# Redesigning a nanobody against an Asp23/Gls24 family protein

The target is an Asp23/Gls24 family envelope stress response protein from Actinomycetes.

Target sequence: MSSDEAPDQAEAVATAVLAVPGVHSLHAGLLGEAATYLPGRRVNGVRLGADDCEVHVVLAWDVPVLETADRVRVAVEPLVAGPVHVTVEDLAPQADQP

Starting nanobody, numbered sequentially: EVQLVESGGGLVQTGDSLRLSCAASGSTFPIEIAAWFRQAPGKQRELVARVEGETLITYADFAKVRFTISRDTAKQTVYLQMSSLRPEDTAVYYCAVRIERTTYWGQGTQVTVSS

Modelled complex:
């Protein structure tokens, strides 16, 4: 099998999440529990379980939370086989501050 | 030309209450999202409370018990009721709103809580 040549599934999920407007960043959880650990690095905010996928995000404070979370779910669904659970961990300032 | 006018800040003692107000002018469109942030000297600005629409409210952990965000839609005004104030609540408090998909920030109002 040459499946080892494919991009890591967690990395593909992270890329799709960060492309959704209103997503500020991915969040690994308080203890790093919401992350995928790879050789030499980790993918924050993505946990691939046996039957599901968890995505943990920080959203810009000024976007609609439920709508944006749903857009994240939709963006990730084609990349994984099971249900996608989106957790909004925090809200961040987006506008520049003096 | 939306403008935010913050008021209600000042110097108070530990245990006091304050109500901050933030009035939006220059638009008849509803405030879609409103938030209060604070920034103490030497610290990053942090969310205090946020309301989306009428009922989706988020508080920072430090604010959950002692602070209440509310709004008066007819007056285009957002409030932050602060109770049981402590010296660590000393900060500049900023109002921010989203109207017609555009975000506006207030100038900030100083809250100082003495021992």
């Amino acid at each position: 099998m040459s499946s080892d040549e494919a991009p890591d599934q967690a990395e593909a999920v992270a890329t799709a999440v960060l492309a959704v407007p209103g997503v500020h960043s991915l969040h690994a959880g308080l203890l790093g529990e919401a992350a995928t650990y790879l050789p030499g690095r980790r993918v924050n905010g993505v946990r691939l379980g046996a039957d599901d996928c968890e995505v943990h995000v920080v959203l810009a404070w000024d976007v609609p939370v439920l709508e944006t979370a749903d857009r994240v779910r939709v963006a990730v669904e084609p990349l994984v086989a099971g249900p996608v659970h989106v957790t909004v961990e925090d809200l961040a300032p987006q506008a520049d501050q003096p | 030309e939306v403008q935010l006018v913050e008021s209600g800040g000042g110097l108070v003692q530990t245990g006091d209450s304050l109500r901050l107000s933030c009035a939006a002018s220059g638009s008849t469109f509803p405030i879609e999202i409103a938030a209060w942030f604070r920034q103490a000297p030497g610290k990053q600005r942090e969310l205090v409370a946020r309301v989306e629409g009428e009922t989706l409210i988020t508080y920072a952990d430090f604010a959950k018990v002692r602070f209440t965000i509310s709004r008066d839609t007819a007056k285009q005004t957002v409030y932050l009721q602060m109770s049981s104030l402590r010296p660590e609540d000393t900060a500049v408090y900023y109002c921010a709103v989203r109207i017609e998909r555009t975000t506006y920030w207030g100038q900030g109002t100083q809250v100082t809580v003495s021992s």

All structures and changes in binding described here come from computation, not experiment.

## What do isoleucine 33 to glycine and threonine 58 to valine do to the nanobody?

Result: This mutant is expected to reduce affinity sharply and has no reliable modelled placement. In the baseline, our best design so far, Ile33 in the CDR1 binding loop rests against target Trp61, Asp62 and Val63, while Thr58 in CDR2 touches target Leu91. Glycine may leave a cavity, though either replacement could be responsible.

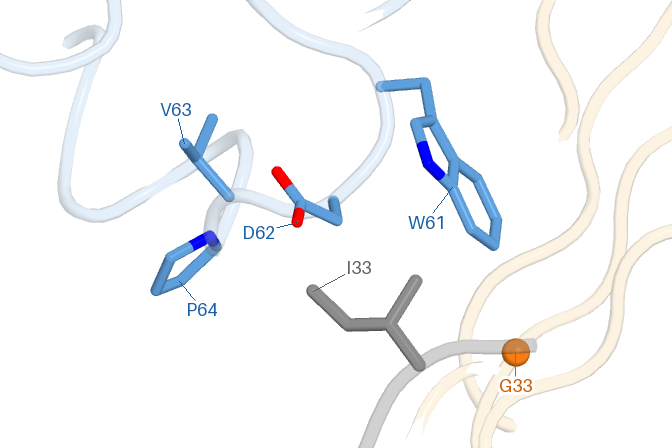
Isoleucine 33 to glycine near target Trp61 to Pro64, with the old side chain gray, the new orange and the target blue. Here and below, any dashes link polar atoms that lie close in one sampled model; the text goes by what most predictions agree on, which may be fewer bonds.

## How about arginine 50 to glutamine with glutamate 52 to glycine?

Result: Affinity is expected to fall. Both sites lie in CDR2, where Arg50 hydrogen-bonds to the target backbone at Trp61 and Val63, and Glu52 to that of Val65. The mutant's position is uncertain, so we cannot tell which bonds survive.

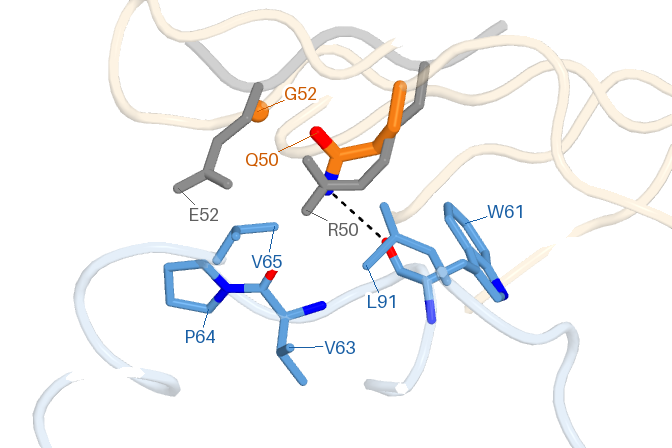
Replacements at 50 and 52 near target Trp61, Val63 and Val65.

## What happens with threonine 103 to isoleucine?

Result: The replacement is expected to reduce affinity greatly. Thr103 in CDR3 touches target Trp61 and hydrogen-bonds to Asp62. The mutant's arrangement is unresolved, but a wholly nonpolar side chain may be a poor neighbour for that carboxylate.

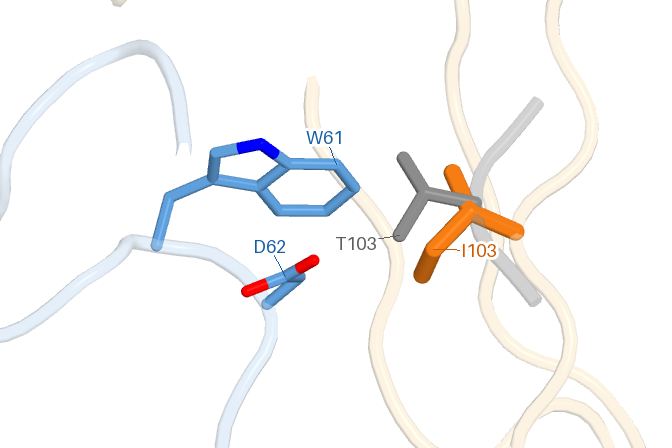
Threonine 103 to isoleucine beside target Trp61 and Asp62.

## What about alanine 34 to serine with glutamate 52 to serine?

Result: Much lower affinity is expected, with no dependable binding geometry. Ala34 in CDR1 makes no steady target contact, whereas Glu52 lies against target Pro64 and bonds to Val65. Serine may fall short of them, although the replacement at 34 could also matter.

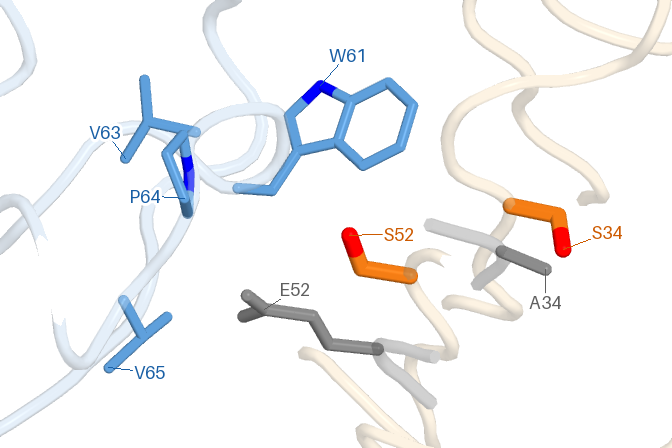
Serines at 34 and 52 near target Pro64 and Val65.

## How do alanine 96 to glutamine and arginine 98 to serine fare?

Result: The pair is expected to reduce affinity steeply, and the complex becomes uncertain. In CDR3, Ala96 meets target Trp61 and Arg98 hydrogen-bonds to the backbone of Asp62. Glutamine might crowd the tryptophan, or serine might lack the necessary reach.

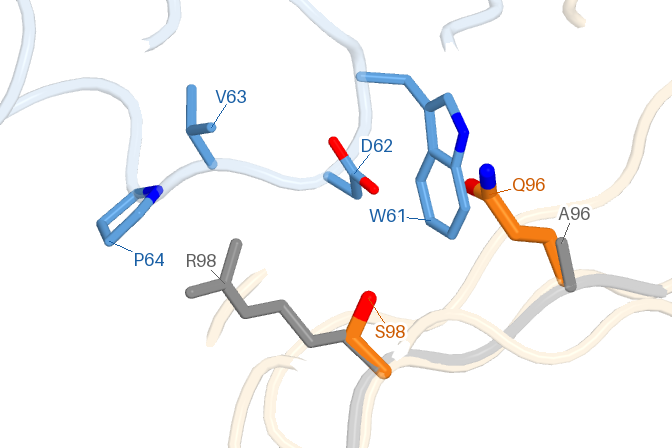
Replacements at 96 and 98 near target Trp61 and Asp62, overlaid on the baseline pose.

## What comes of isoleucine 33 to tryptophan with leucine 56 to isoleucine?

Result: A large drop in affinity is expected, without a trustworthy pose. Tryptophan may be too bulky for the spot Ile33 fills beside target Trp61. Leu56 in CDR2 only grazes target Val65 and Leu66, but its replacement cannot be excluded as the cause.

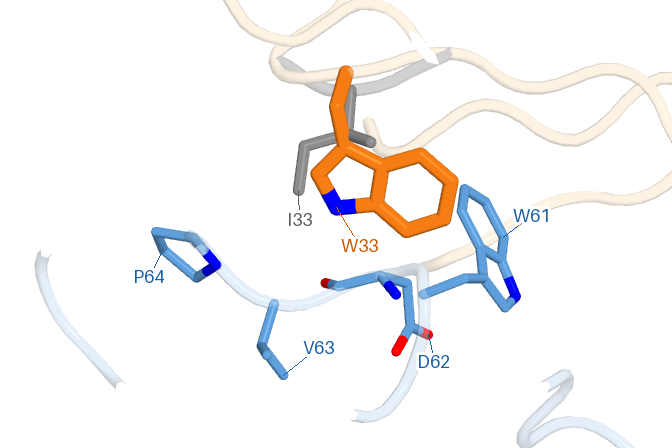
Isoleucine 33 to tryptophan near target Trp61 to Pro64, overlaid on the baseline pose.

## What does alanine 35 to aspartate do?

Result: This mutant is expected to reduce affinity severely. Ala35 in CDR1 sits against target Trp61. No convincing complex emerges, plausibly because aspartate pushes extra bulk and a charge against the ring.

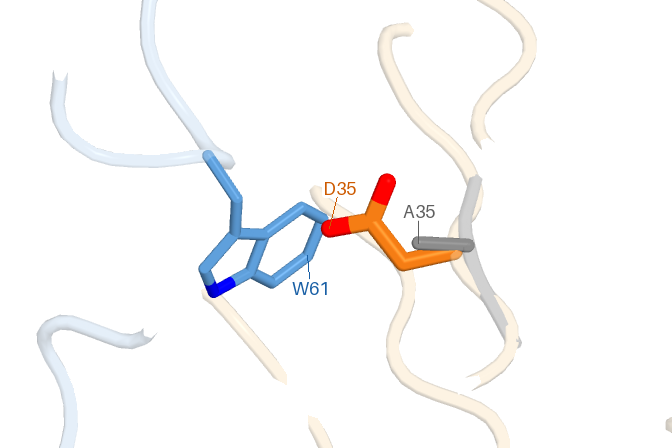
Alanine 35 to aspartate beside target Trp61, overlaid on the baseline pose.

## And isoleucine 33 to proline with threonine 103 to isoleucine?

Result: Affinity is expected to decline steeply, with no settled placement. Both original residues touch target Trp61 and Asp62. Proline could distort CDR1, but Ile103 already fared badly alone, so proline's share is unknown.

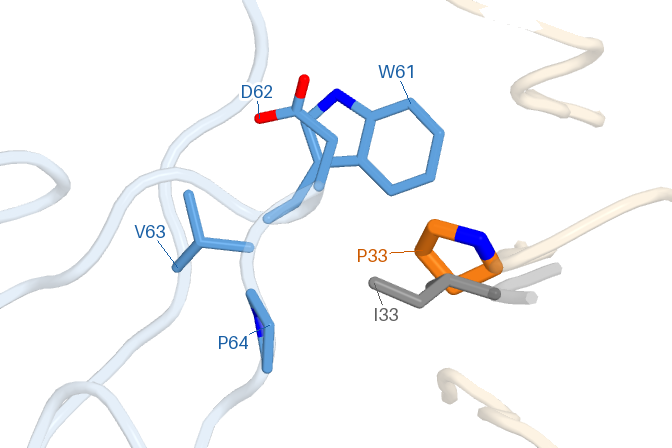
Isoleucine 33 to proline near target Trp61 to Pro64.

## What follows from valine 97 to leucine with arginine 98 to lysine?

Result: These CDR3 replacements are expected to enhance affinity, and the mutant becomes the baseline. Like their predecessors, Leu97 just brushes target Trp61, and Lys98 rests on Asp62 and bonds to its backbone.

Elsewhere, binder Phe37 gains contact with target Ala92, binder Arg45 with Pro93, and binder Leu56 with Leu66, while binder Thr103 loses its hydrogen bond to Asp62. A small shift in seating may explain the gain, which cannot be assigned to either replacement.

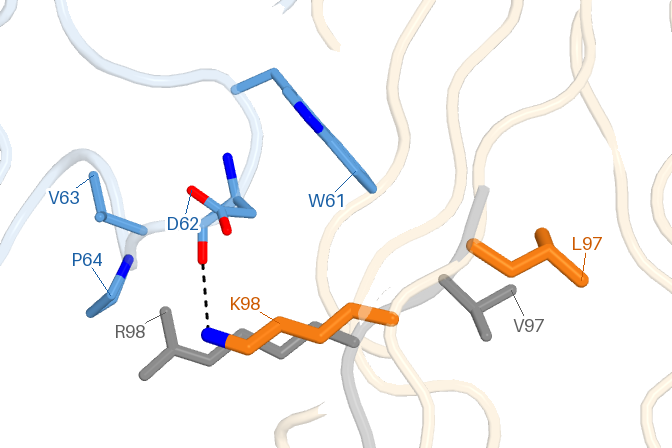
Replacements at 97 and 98 near target Trp61 to Pro64.

## Does glutamate 100 to glutamine matter?

Result: Affinity is expected to stay about level, so the baseline stands. Neither side chain at this CDR3 position steadily touches the target, which probably makes the charge unimportant.

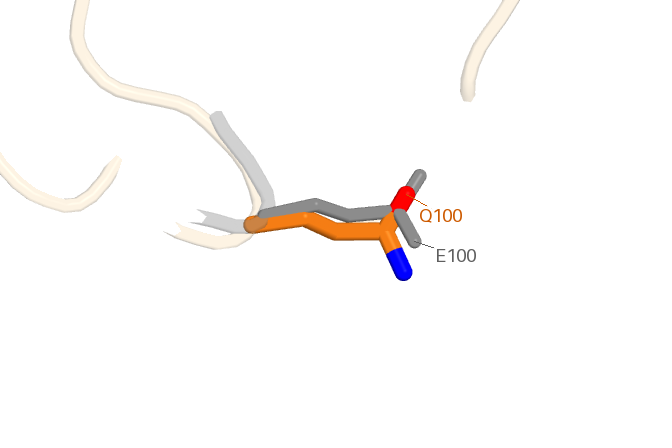
Glutamate 100 to glutamine, with no target residue close enough to draw.

## How does glutamate 52 to glycine pair with alanine 96 to glutamine?

Result: Together they are expected to reduce affinity markedly, leaving the pose undetermined. Glycine removes the side chain lying on target Pro64, and glutamine adds bulk beside target Trp61. Each appeared in an earlier setback, but never alone.

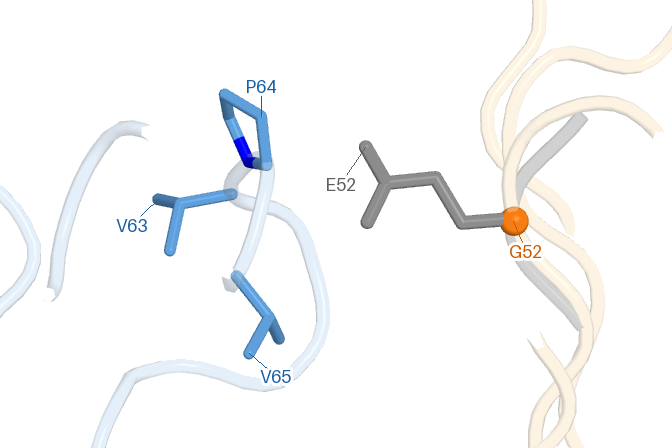
Glutamate 52 to glycine near target Val63 to Val65, overlaid on the baseline pose.

## What about arginine 50 to glutamine with glutamate 52 to valine?

Result: Far weaker binding is expected, and the mutant cannot be placed reliably. Both baseline residues bond to the target backbone between Trp61 and Val65. Valine's side chain cannot hydrogen-bond, but its effect is entangled with glutamine's.

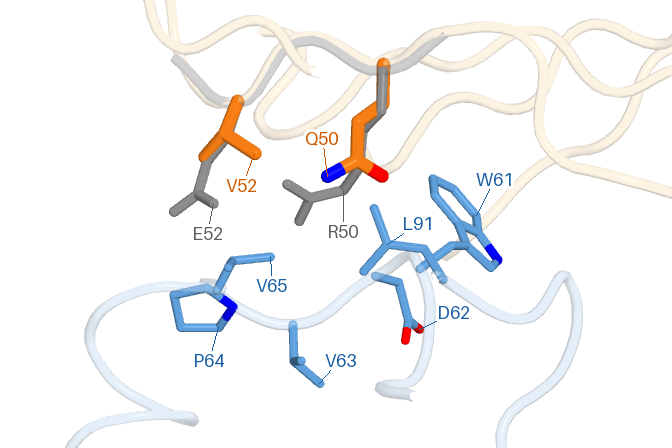
Replacements at 50 and 52 near target Trp61 to Val65, overlaid on the baseline pose.

## What do glutamate 52 to lysine and leucine 56 to valine bring?

Result: They are expected to reduce affinity considerably, with no clear docking position. Lysine turns a hydrogen-bond acceptor near target Val65 into a donor, and valine shortens the side chain touching target Leu66. Either could be costly.

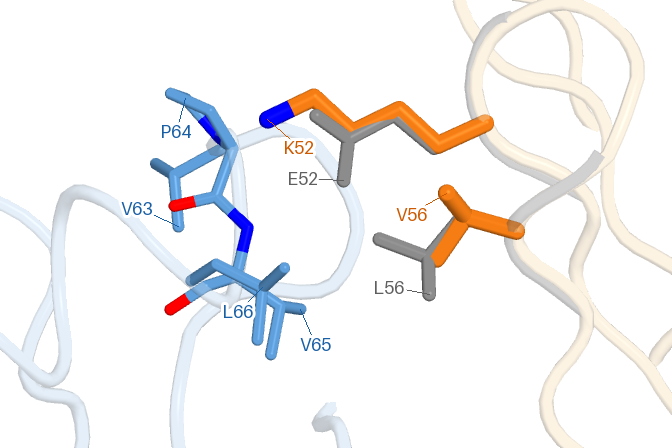
Replacements at 52 and 56 near target Val63 to Leu66, overlaid on the baseline pose.

## How does threonine 103 to aspartate fare?

Result: A major loss of affinity is expected. Thr103 still touches target Trp61 and Asp62. The mutant's pose is unreliable, but repulsion between the aspartates is a reasonable explanation.

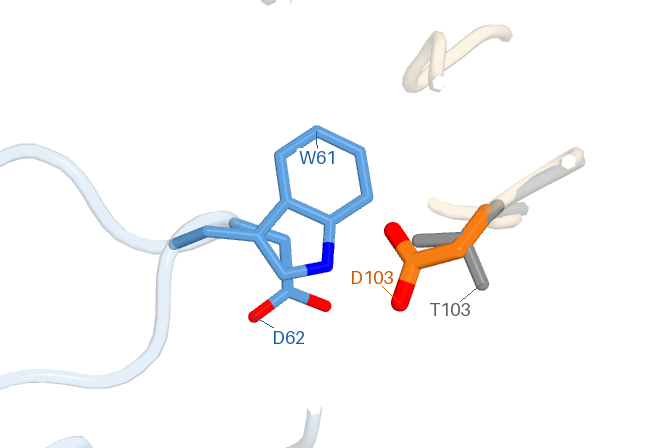
Threonine 103 to aspartate beside target Trp61 and Asp62, overlaid on the baseline pose.

## And isoleucine 33 to leucine with threonine 103 to arginine?

Result: Expected affinity is essentially unchanged, and neither replacement is kept. Arg103 retains threonine's contacts and adds a salt bridge to target Asp62. However, Leu33 loses touch with target Trp61 and Val63, and binder Lys98 no longer lies against Asp62. Gains and losses may cancel.

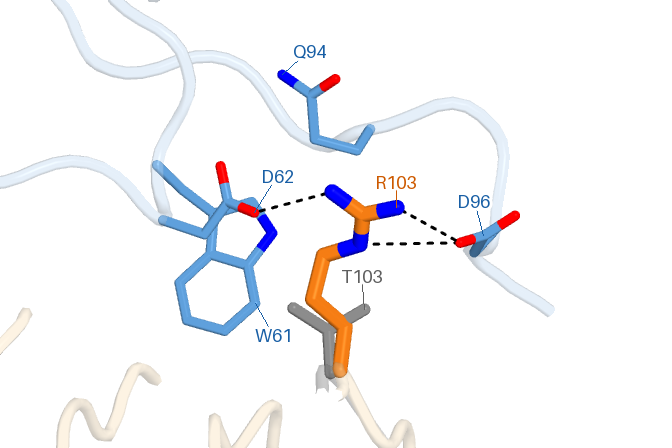
Threonine 103 to arginine near target Trp61, Asp62, Gln94 and Asp96.

## What happens with threonine 58 to phenylalanine and alanine 96 to phenylalanine?

Result: The mutant is expected to reduce affinity heavily and lacks a credible pose. Large rings replace small side chains against target Leu91 and Trp61, respectively, and either site may be too cramped.

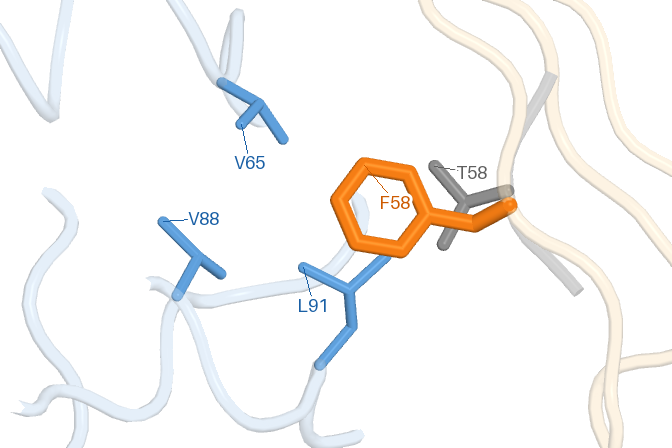
Threonine 58 to phenylalanine near target Val65, Val88 and Leu91.

## What comes of threonine 55 to aspartate with threonine 58 to isoleucine?

Result: This CDR2 pair is expected to enhance affinity, making it the new baseline. Ile58 keeps the contact with target Leu91 and also reaches Val65, a natural match of nonpolar surfaces. Position 55 has no steady target contact before or after, so isoleucine is the likelier contributor, though it is not tested alone.

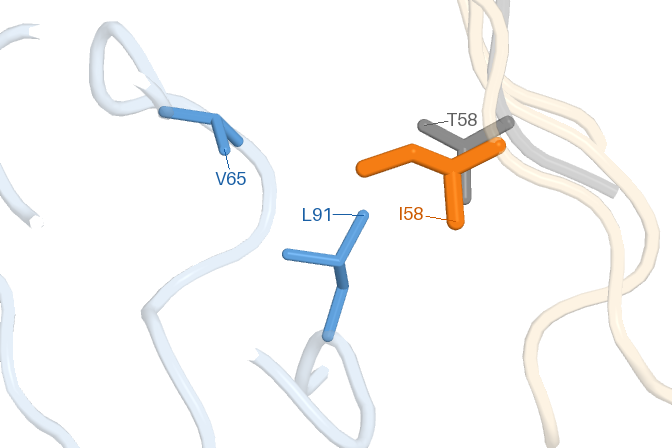
Threonine 58 to isoleucine beside target Val65 and Leu91.

## What does arginine 50 to aspartate do?

Result: Higher affinity is expected, and Asp50 joins the baseline. It still touches target Leu91 but gives up arginine's hydrogen bonds to the backbone of Trp61 and Val63. Meanwhile, binder Lys98 gains contact with Trp61.

The contacts do not readily explain the improvement. They do suggest that losing arginine's bonds need not be what hurt the Gln50 mutants, which also altered Glu52.

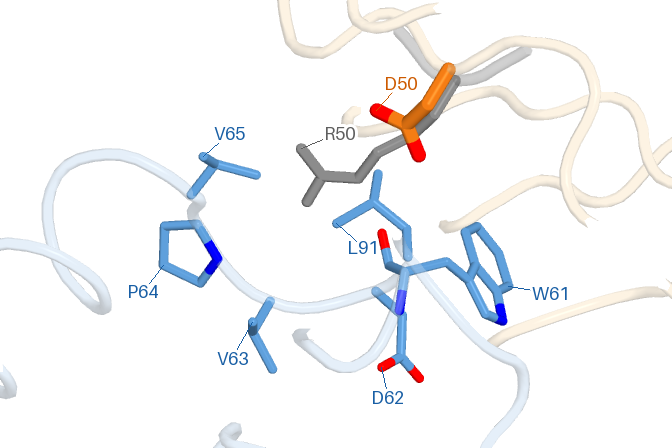
Arginine 50 to aspartate near target Trp61 to Val65 and Leu91.

## What about isoleucine 33 to arginine?

Result: The replacement is expected to reduce affinity greatly and is not kept. Arg33 hydrogen-bonds to the target backbone at Trp61 and Val63, and binder Asp50 gains a bond to Trp61. Binder Leu56 and Ile58 also pick up target Val65 and Val88, respectively.

Yet isoleucine's packing against Asp62 and Val63 disappears, binder Lys98 stops resting on Trp61 and Asp62, and binder Phe37 leaves target Ala92. The new contacts apparently cannot make up for that fit.

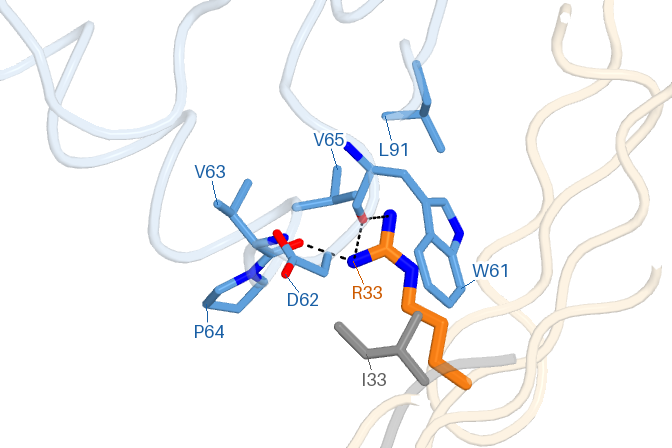
Isoleucine 33 to arginine near target Trp61 to Val65 and Leu91.

## The final design

The best design carries Asp50, Asp55, Ile58, Leu97 and Lys98. It is expected to enhance affinity greatly over the starting nanobody, with moderate confidence in the modelled interface.

Final sequence: EVQLVESGGGLVQTGDSLRLSCAASGSTFPIEIAAWFRQAPGKQRELVADVEGEDLIIYADFAKVRFTISRDTAKQTVYLQMSSLRPEDTAVYYCALKIERTTYWGQGTQVTVSS

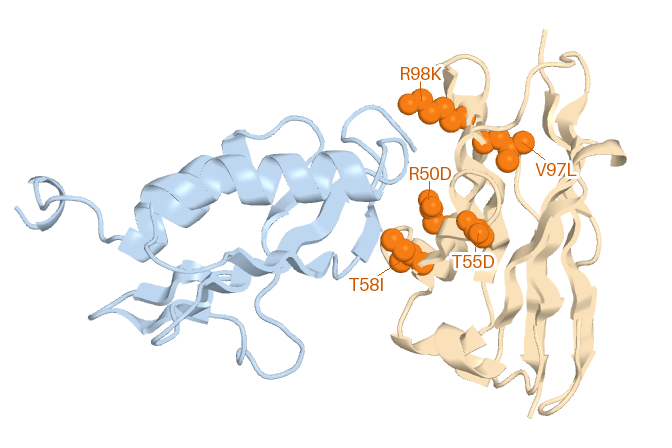
The final complex, with the target pale blue, the binder pale orange and changed side chains as orange spheres.

## What this target wants from a binder

The predictions favor a close fit around target Trp61, supplied by binder Ile33, Ala35, Phe37, Ala96, Lys98, Thr103 and Trp105. They support isoleucine at 33 and small residues at 35 and 96, although 96 is only changed in pairs. Beside target Asp62, they favor lysine at 98 and threonine at 103, with arginine at 103 apparently tolerated.

Nonpolar side chains suit the neighbouring surface: binder Leu47 meets target Leu91, Leu56 meets Leu66, and Ile58 spans Val65 and Leu91. Aspartate outperforms arginine at binder position 50. Glu52 looks worth keeping, since every mutant lacking it fares worse, though each has another replacement.

The predictions argue against arginine at 33, aspartate at 35, and isoleucine or aspartate at 103. Here, preserving the packing around Trp61 appears to matter more than adding hydrogen bonds.